Side chain choices in a minibinder for an anti-anti-sigma factor

An arginine stands out on one helix of the anti-anti-sigma factor from Amycolatopsis, a long, positively charged side chain among leucines, alanines and a valine. That mixed surface was the target for a 74-residue minibinder. Nothing here was measured at the bench: both structures and outcomes are computer predictions.

Target sequence: MKDLAPSDHGNDMTCTVMCTAESTVVAVTGSLDGTAAGHLLSRLTEEIALRPRALIVDLTRVSFCSAQCLRSLLVASADAHAVGVPCVNVSDQRAVRRPVSLLELDQLLQVHDNVAAARKWLSVVHNISTTNG

Starting binder: FEEEYRELRRLAEAGPEDPEAAIELLRRILRLYFDVREAITGEDAEELHRLSREILRIFDKFANAWPEVFAAEN

Backbone model:
């Protein structure tokens, strides 16, 4: 009687990681409140440690982003920058975009409307960085 | 960085008078965080990591006191 119910311990937040030759995409689904935001940061930290060519944090399915959500994105962006991993965030939701713009974090967090726009921006950055090669 | 951290901490403890002043203080706190993180290059890494965590504590406490900054409907 208790075989499946205990597996739902935390928030209903999930992360799906998709790796390509050009980037790692971490797609987030669910609510990013306190505990979920911490879990996201832990997962992003693990992916950054693998030193992908770029990291895309896809928040298009996130309609609620608390202060803790922004904190986690900021820390992840700083962690990626520290090891030379380009990191971009994706959302067209006002719930994510408004606090980013209000706090003047647009350049620090590199927010794009969709994954395709993020990939295009990253390909320009990679060309500049690897033109010599 | 330590001097600016102390100033921002004093301003946060004194409390801004209105939401716009709170937003400006948050901007300064977050900018300092990134500046400290960017400066971590080796020799002062442990001290700068400690300072970066202290800056985030100010952010957390201050954000809890001014939730309207993070409200999607405002």
């Amino acid at each position: 009687m208790k075989d499946l119910a205990p597996s739902d311990h935390g928030n209903d937040m999930t992360c799906t990681v998709m790796c390509t030759a050009e980037s790692t995409v971490v797609a987030v689904t669910g609510s990013l409140d306190g505990t979920a935001a911490g879990h996201l940061l832990s997962r992003l930290t693990e992916e950054i440690a693998l030193r992908p060519r770029a990291l895309i944090v896809d928040l298009t399915r996130v309609s609620f982003c608390s202060a803790q959500c922004l904190r986690s994105l900021l820390v992840a962006s700083a962690d990626a920058h520290a090891v030379g991993v380009p990191c971009v965030n994706v959302s067209d939701q006002r719930a994510v975009r408004r606090p980013v713009s209000l706090l003047e974090l647009d350049q620090l967090l590199q927010v794009h409307d969709n994954v395709a726009a993020a990939r295009k921006w990253l390909s320009v950055v990679h060309n500049i960085s690897t033109t010599n090669g | 960085f330590e001097e600016e951290y102390r100033e921002l901490r004093r301003l946060a403890e004194a409390g801004p008078e209105d939401p716009e002043a709170a937003i400006e203080l948050l901007r300064r706190i977050l900018r300092l965080y990134f500046d400290v993180r960017e400066a971590i290059t080796g020799e002062d890494a442990e001290e700068l990591h400690r300072l970066s965590r202290e800056i985030l504590r100010i952010f957390d406490k201050f954000a809890n006191a001014w939730p309207e900054v993070f409200a999607a409907e405002n």

The binder met the target through its second and third helices and the loop that follows them. Each design was compared with the reference, meaning the best design so far, which at first was the starting binder. Substitutions were carried forward only when they improved on it.

The first design made I23M in binder helix 2, where isoleucine rested against target L102. Introduced into the reference, it produced essentially no change in predicted binding. Methionine reached both L102 and L103 on the target, while binder Y33 gained target L74 and binder F34 lost target L74 and A78. Either hydrophobic side chain seemed adequate, and isoleucine stayed.

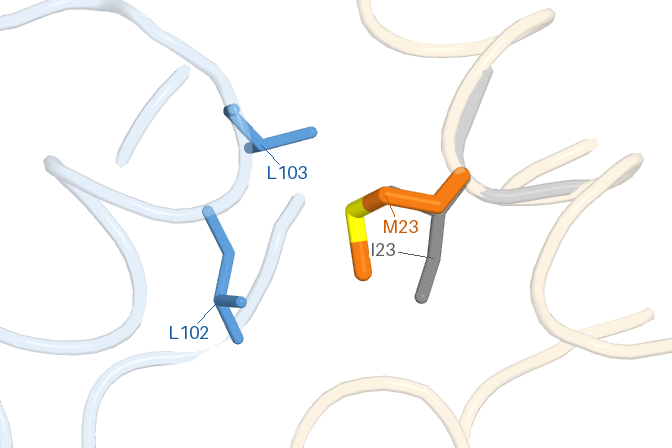
I23M beside target L102 and L103, with the old binder laid onto the new pose, the old side chain gray, the new one orange and target residues blue. Dashes in these pictures mark polar contacts in a single prediction; some don't hold up in repeat predictions, and the text doesn't count them.

Next came L26D/F59W. Binder L26, in helix 2, touched target L103, and F59, in helix 3, lay against that prominent target arginine, R71. This variant was predicted to bind far worse, and no reliable arrangement of the complex emerged. A carboxylate beside a leucine is probably costly, and tryptophan may have crowded the arginine, but the two effects could not be separated.

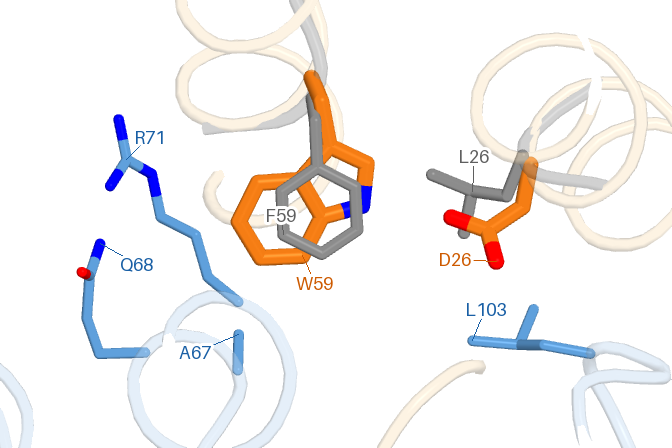
F59W and L26D laid onto the earlier design's pose, with target A67, Q68, R71 and L103.

R31T/R37W replaced two arginines in binder helix 2. R31 only grazed target E104, whereas R37 lay against target A78 and formed a salt bridge with target D79. With these substitutions, predicted affinity fell sharply, and the binder could not be placed with confidence. Losing the salt bridge is a plausible cause, since tryptophan offers aspartate no countercharge, though threonine, a poor helix former, may have contributed.

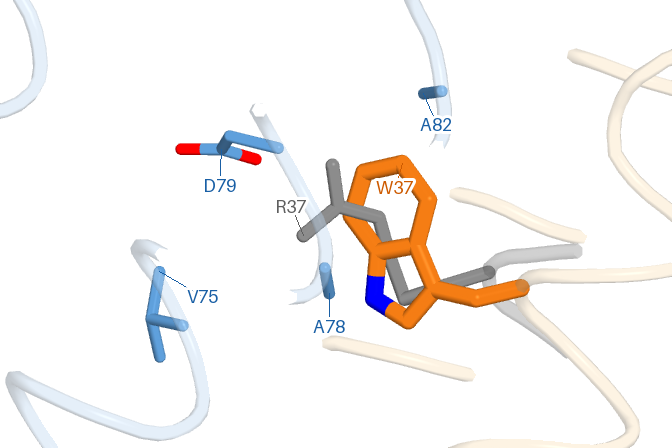
R37W with target V75, A78, D79 and A82.

A63E/A72E added two glutamates. Binder A63, in helix 3, brushed target A67, and A72, in the loop, had no lasting partner. The computed verdict for binding was no real change. Binder E63 settled against target A67 and hydrogen bonded to target Q68, and binder E38 picked up target H81, while position 72 stayed free. The new hydrogen bond may only have repaid the cost of taking polar groups out of water.

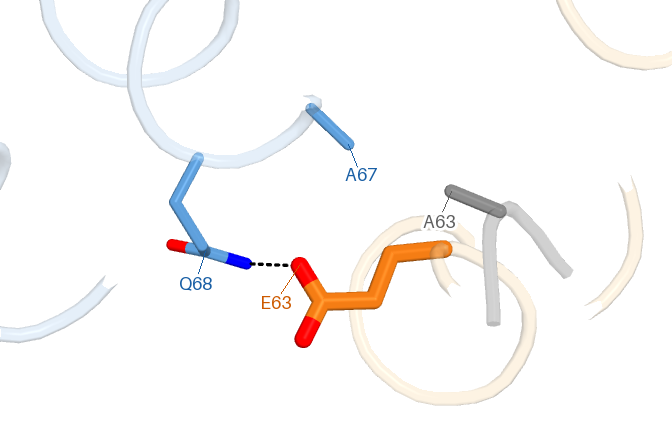
A63E with target A67 and Q68.

E73P changed a binder loop residue that had only glancing contact with target R94. Placed in the reference, it left predicted binding about where it was. Proline leaned on target R98 instead, but neither that contact nor the removal of a negative charge brought an evident benefit.

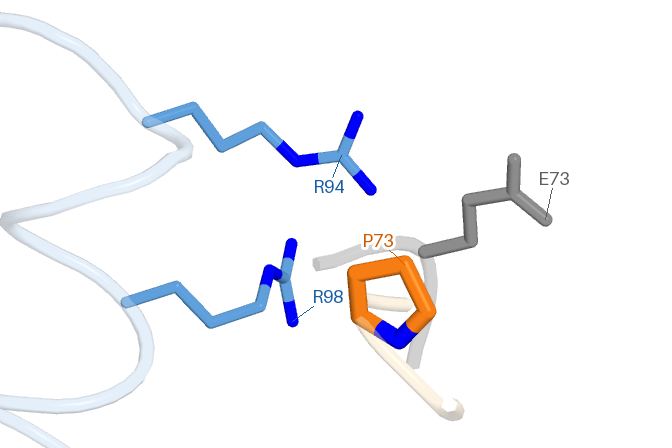
E73P with target R94 and R98.

D60Y replaced the aspartate in binder helix 3 that formed a salt bridge with target R71. On the prediction, I'd call it a loser for binding. Tyrosine lay against target A67 and Q68 instead. Binder F59 gained target L70 and L74, but binder L30, Y33 and L56 lost their contacts with target L74, V75 and R71, respectively. The arginine apparently needed a charged partner more than the interface needed another ring.

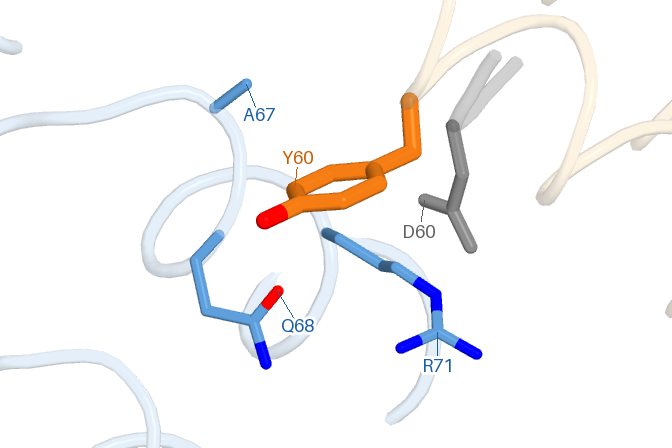
D60Y with target A67, Q68 and R71.

R27H altered a busy position in binder helix 2. The arginine hydrogen bonded to the backbone of target L102, rested on L103 and formed a salt bridge with E104. Histidine produced no net change in modelled binding. It hydrogen bonded to the backbone of target L103 and still touched E104, although binder L30 lost target L103 and binder F34 lost target L74. This salt bridge seemed dispensable, at least while a backbone hydrogen bond remained.

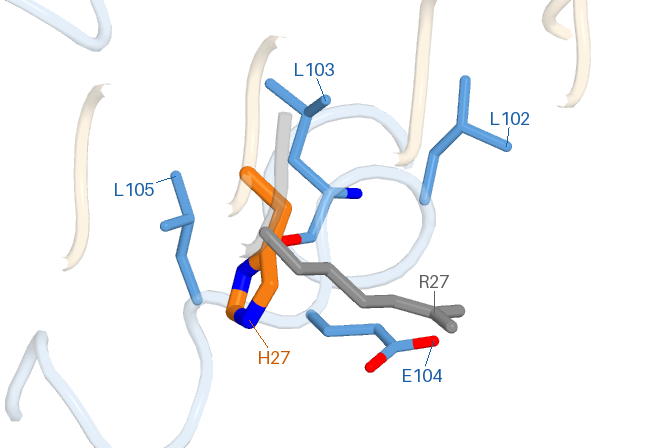
R27H with target L102, L103, E104 and L105.

R37E/F70Y reversed the binder charge facing target D79 and added a hydroxyl to loop residue F70, which nestled among target A67, L70, P99 and L103. For this variant, the interface was predicted to bind far worse, with no trustworthy pose to inspect. Glutamate would be expected to repel the aspartate, and a hydroxyl may be unwelcome in such a nonpolar hollow. Either or both could have been responsible.

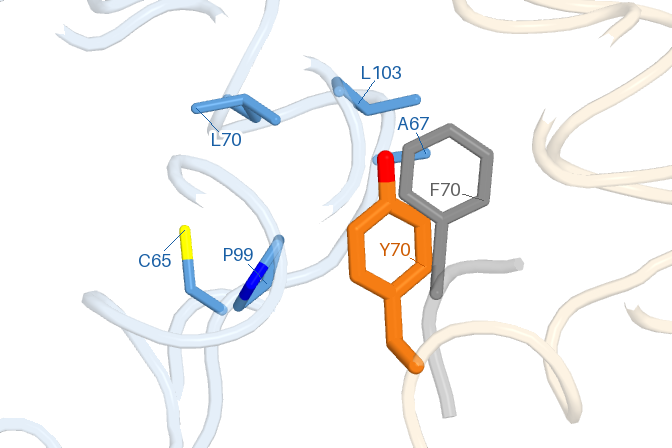
F70Y with target C65, A67, L70, P99 and L103.

R27E/F34L changed the binder arginine paired with target E104, along with the helix 2 phenylalanine that covered target L74, A78 and L108. Where both were made, expected affinity dropped steeply, and the binder's position became uncertain. Like charges may have clashed at position 27, and leucine may have left the patch at position 34 underfilled, but neither substitution was tested alone.

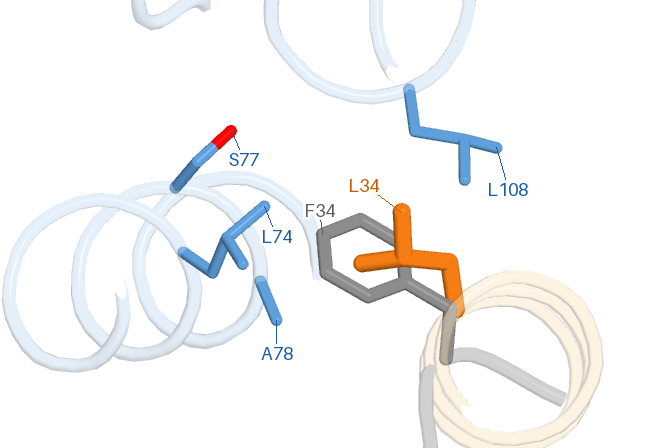
F34L with target L74, S77, A78 and L108.

R37K/V69F exchanged the binder's partner for target D79 and enlarged a loop valine that skimmed target L102. The predicted verdict for binding was impairment. Lysine kept the salt bridge and the contact with target A78 but no longer packed against D79, while phenylalanine made only faint contact with target R98, P99 and L102. Arginine's broad, flat tip may fit better than lysine's, though the added bulk in the loop could equally have been at fault.

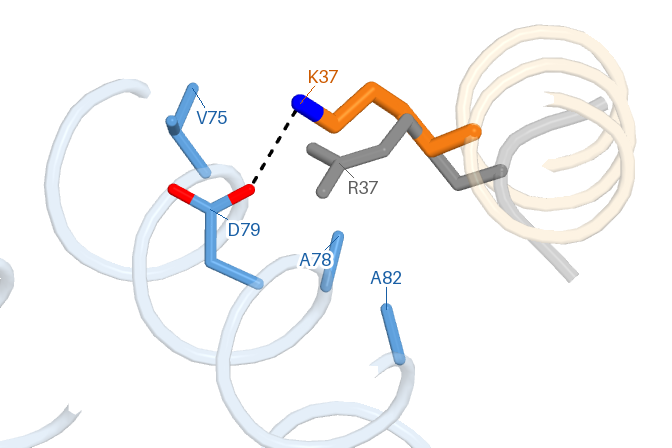
R37K with target V75, A78, D79 and A82.

A63G removed the binder methyl group that brushed target A67. It left computed binding much as it had been. Glycine still lay at the fringe of that alanine, and binder Y33 lost touch with target V75. Together with the earlier glutamate, this suggested that position 63 was fairly indifferent to its side chain.

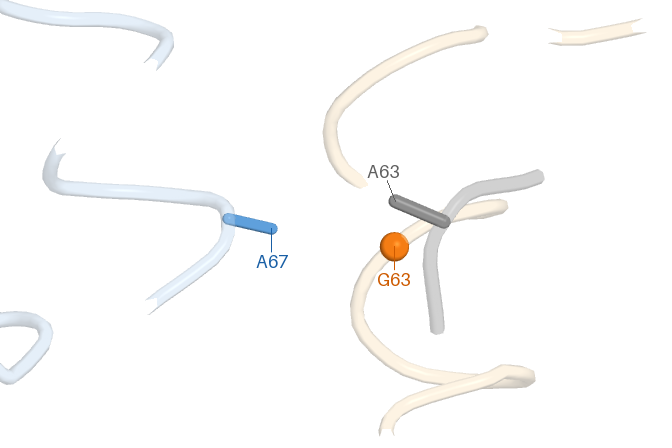
A63G with target A67.

R31K swapped one positive residue for another where binder helix 2 grazed target E104. I'd call it neutral for predicted binding. Lysine found no consistent partner, and binder Y33 again lost target V75. The arginine had probably contributed little directly, and the starting binder remained the reference.

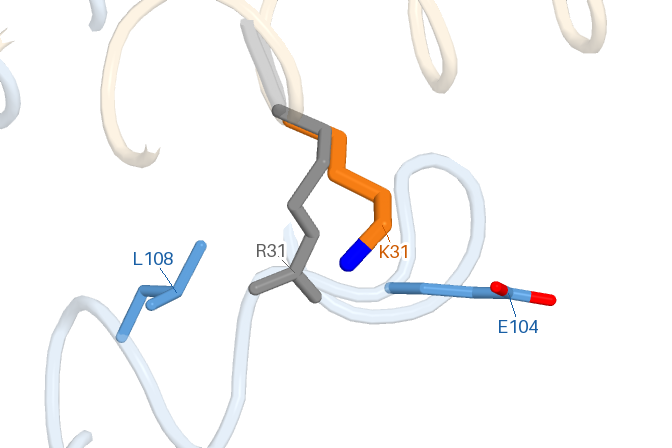
R31K with target E104 and L108.

F34W enlarged the ring in binder helix 2 that sat over target L74, A78 and L108. Introduced into the reference, it produced a gain in predicted binding. Tryptophan kept those contacts and extended to target S77 and H81, while binder Y33 gained target L74. The patch apparently had room for a broader ring, which also fits the poor showing of the pair containing leucine here. This design became the reference.

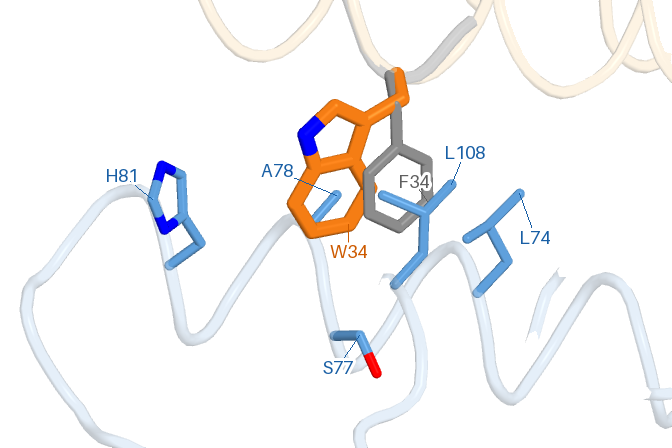
F34W with target L74, S77, A78, H81 and L108.

On that background, E73V replaced the loop glutamate at the edge of target R94. The variant was predicted to bind far better and became the reference. Valine settled on target L102, binder W66 gained target A67 and P99, and binder A63 gained target Q68. In exchange, binder F70 lost target A67 and L70, and binder L56 lost target V75. Proline had made no difference here on the earlier background, so removing the charge was probably not enough. Valine may have offered a nonpolar contact while letting the loop resettle.

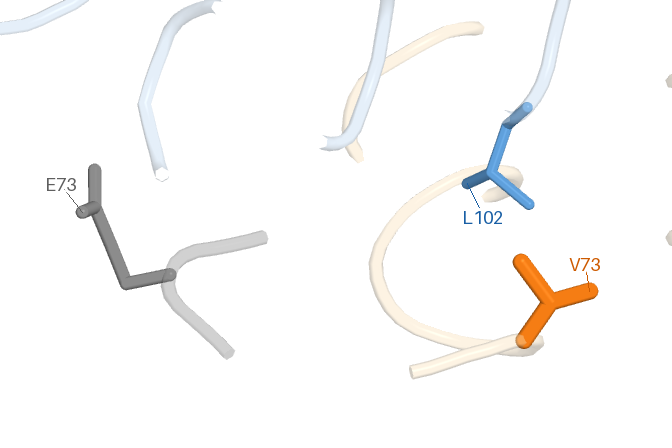
E73V with target L102, the old binder laid onto the new pose.

E38M/F62V followed. Binder E38, in helix 2, hydrogen bonded to target H81, while F62, in helix 3, made no regular contact with the target. With this pair, modelled affinity climbed, and both were carried forward. Methionine lay across target A78 and H81, binder R37 added a hydrogen bond to the backbone of target A78, and binder L56 and F70 regained target V75 and A67, respectively. Binder W34 gave up target H81, and binder L26 and L30 lost target L103. Extending the nonpolar surface with methionine is an appealing explanation, but valine may have helped indirectly by changing how the binder's helices sat together.

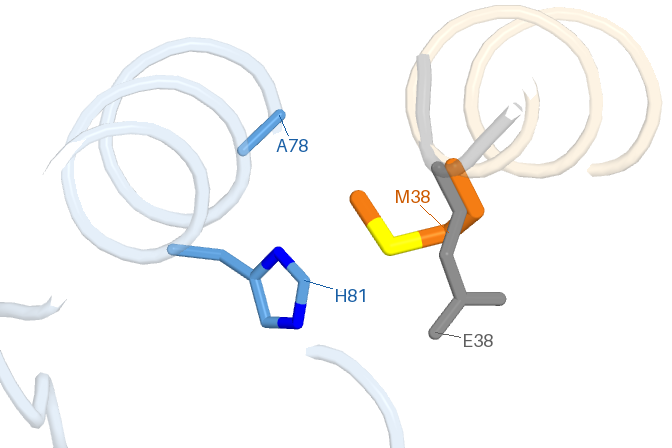
E38M with target A78 and H81.

G42S added a small polar side chain in the loop between binder helices 2 and 3, where glycine had no stable contact with the target. The verdict for predicted binding was no change. Serine did not engage the target either, which likely explains the result, and glycine was kept.

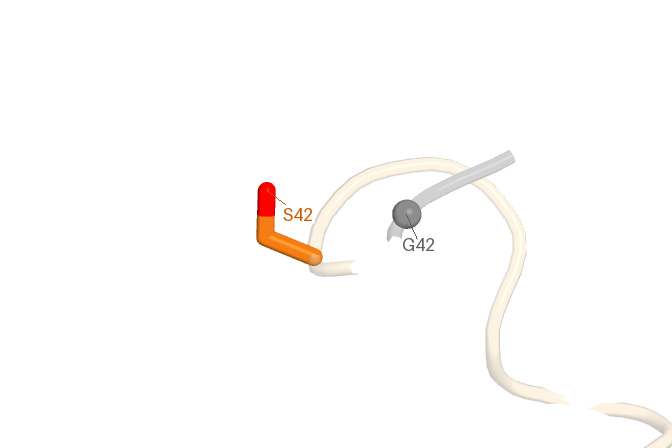
G42S, with no target residue close enough to be drawn.

N64S shortened a residue in binder helix 3 that hydrogen bonded to target Q68. Placed in the reference, it left expected binding about the same and was not adopted. Serine only just reached the glutamine, so the lost hydrogen bond appeared to be worth little, echoing the one gained without benefit at position 63.

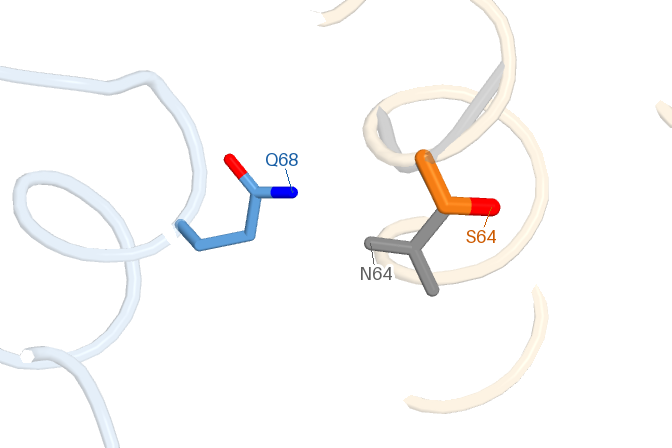
N64S with target Q68.

The best design overall was F34W/E38M/F62V/E73V, predicted to bind far better than the start, with a confidently modelled interface. In the model of this final complex, binder F70 lay among target A67, L70, P99, L102 and L103, and both F70 and V73 made backbone hydrogen bonds to target R98. Valine's earlier packing on target L102 was no longer evident, so its exact role remained uncertain.

Final binder: FEEEYRELRRLAEAGPEDPEAAIELLRRILRLYWDVRMAITGEDAEELHRLSREILRIFDKVANAWPEVFAAVN

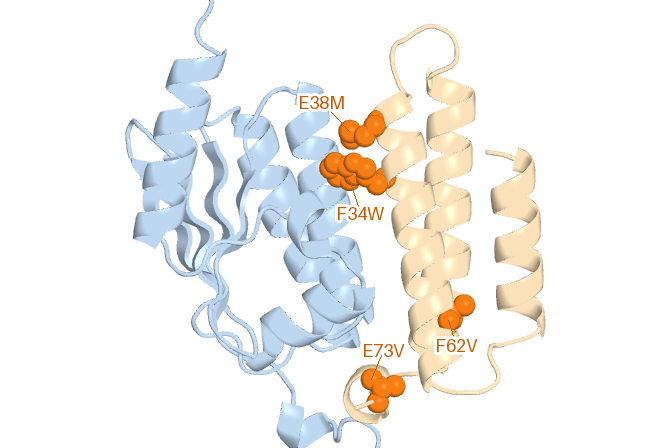
The whole final complex, with the target pale blue, the binder pale orange and side chains that differ from the start as orange spheres.

Taken together, the predictions favored a broad nonpolar face on binder helix 2, with L30, Y33 and W34 covering the target around L74, V75 and A78, and I23 resting on target L102. Tryptophan at binder position 34 and valine at loop position 73 had the clearest support, each having helped as a single substitution. Methionine at 38, facing target H81, was tested only alongside valine at 62. Binder L56 and F59 flanked target R71, and F70 filled the hydrophobic hollow nearby.

Around that core, the predictions favored matched charges: aspartate at binder position 60 for target R71 and, on evidence from paired substitutions only, arginine at 37 for target D79. Binder position 27 accepted arginine or histidine, both hydrogen bonding to the target backbone, while hydrogen bonds to target Q68 mattered little. The predictions argued against trading the binder's salt bridges at 37 and 60 for aromatic rings and, more tentatively, against acids at 26, 27 or 37, a smaller side chain at 34, a larger ring at 59 or a hydroxyl at 70.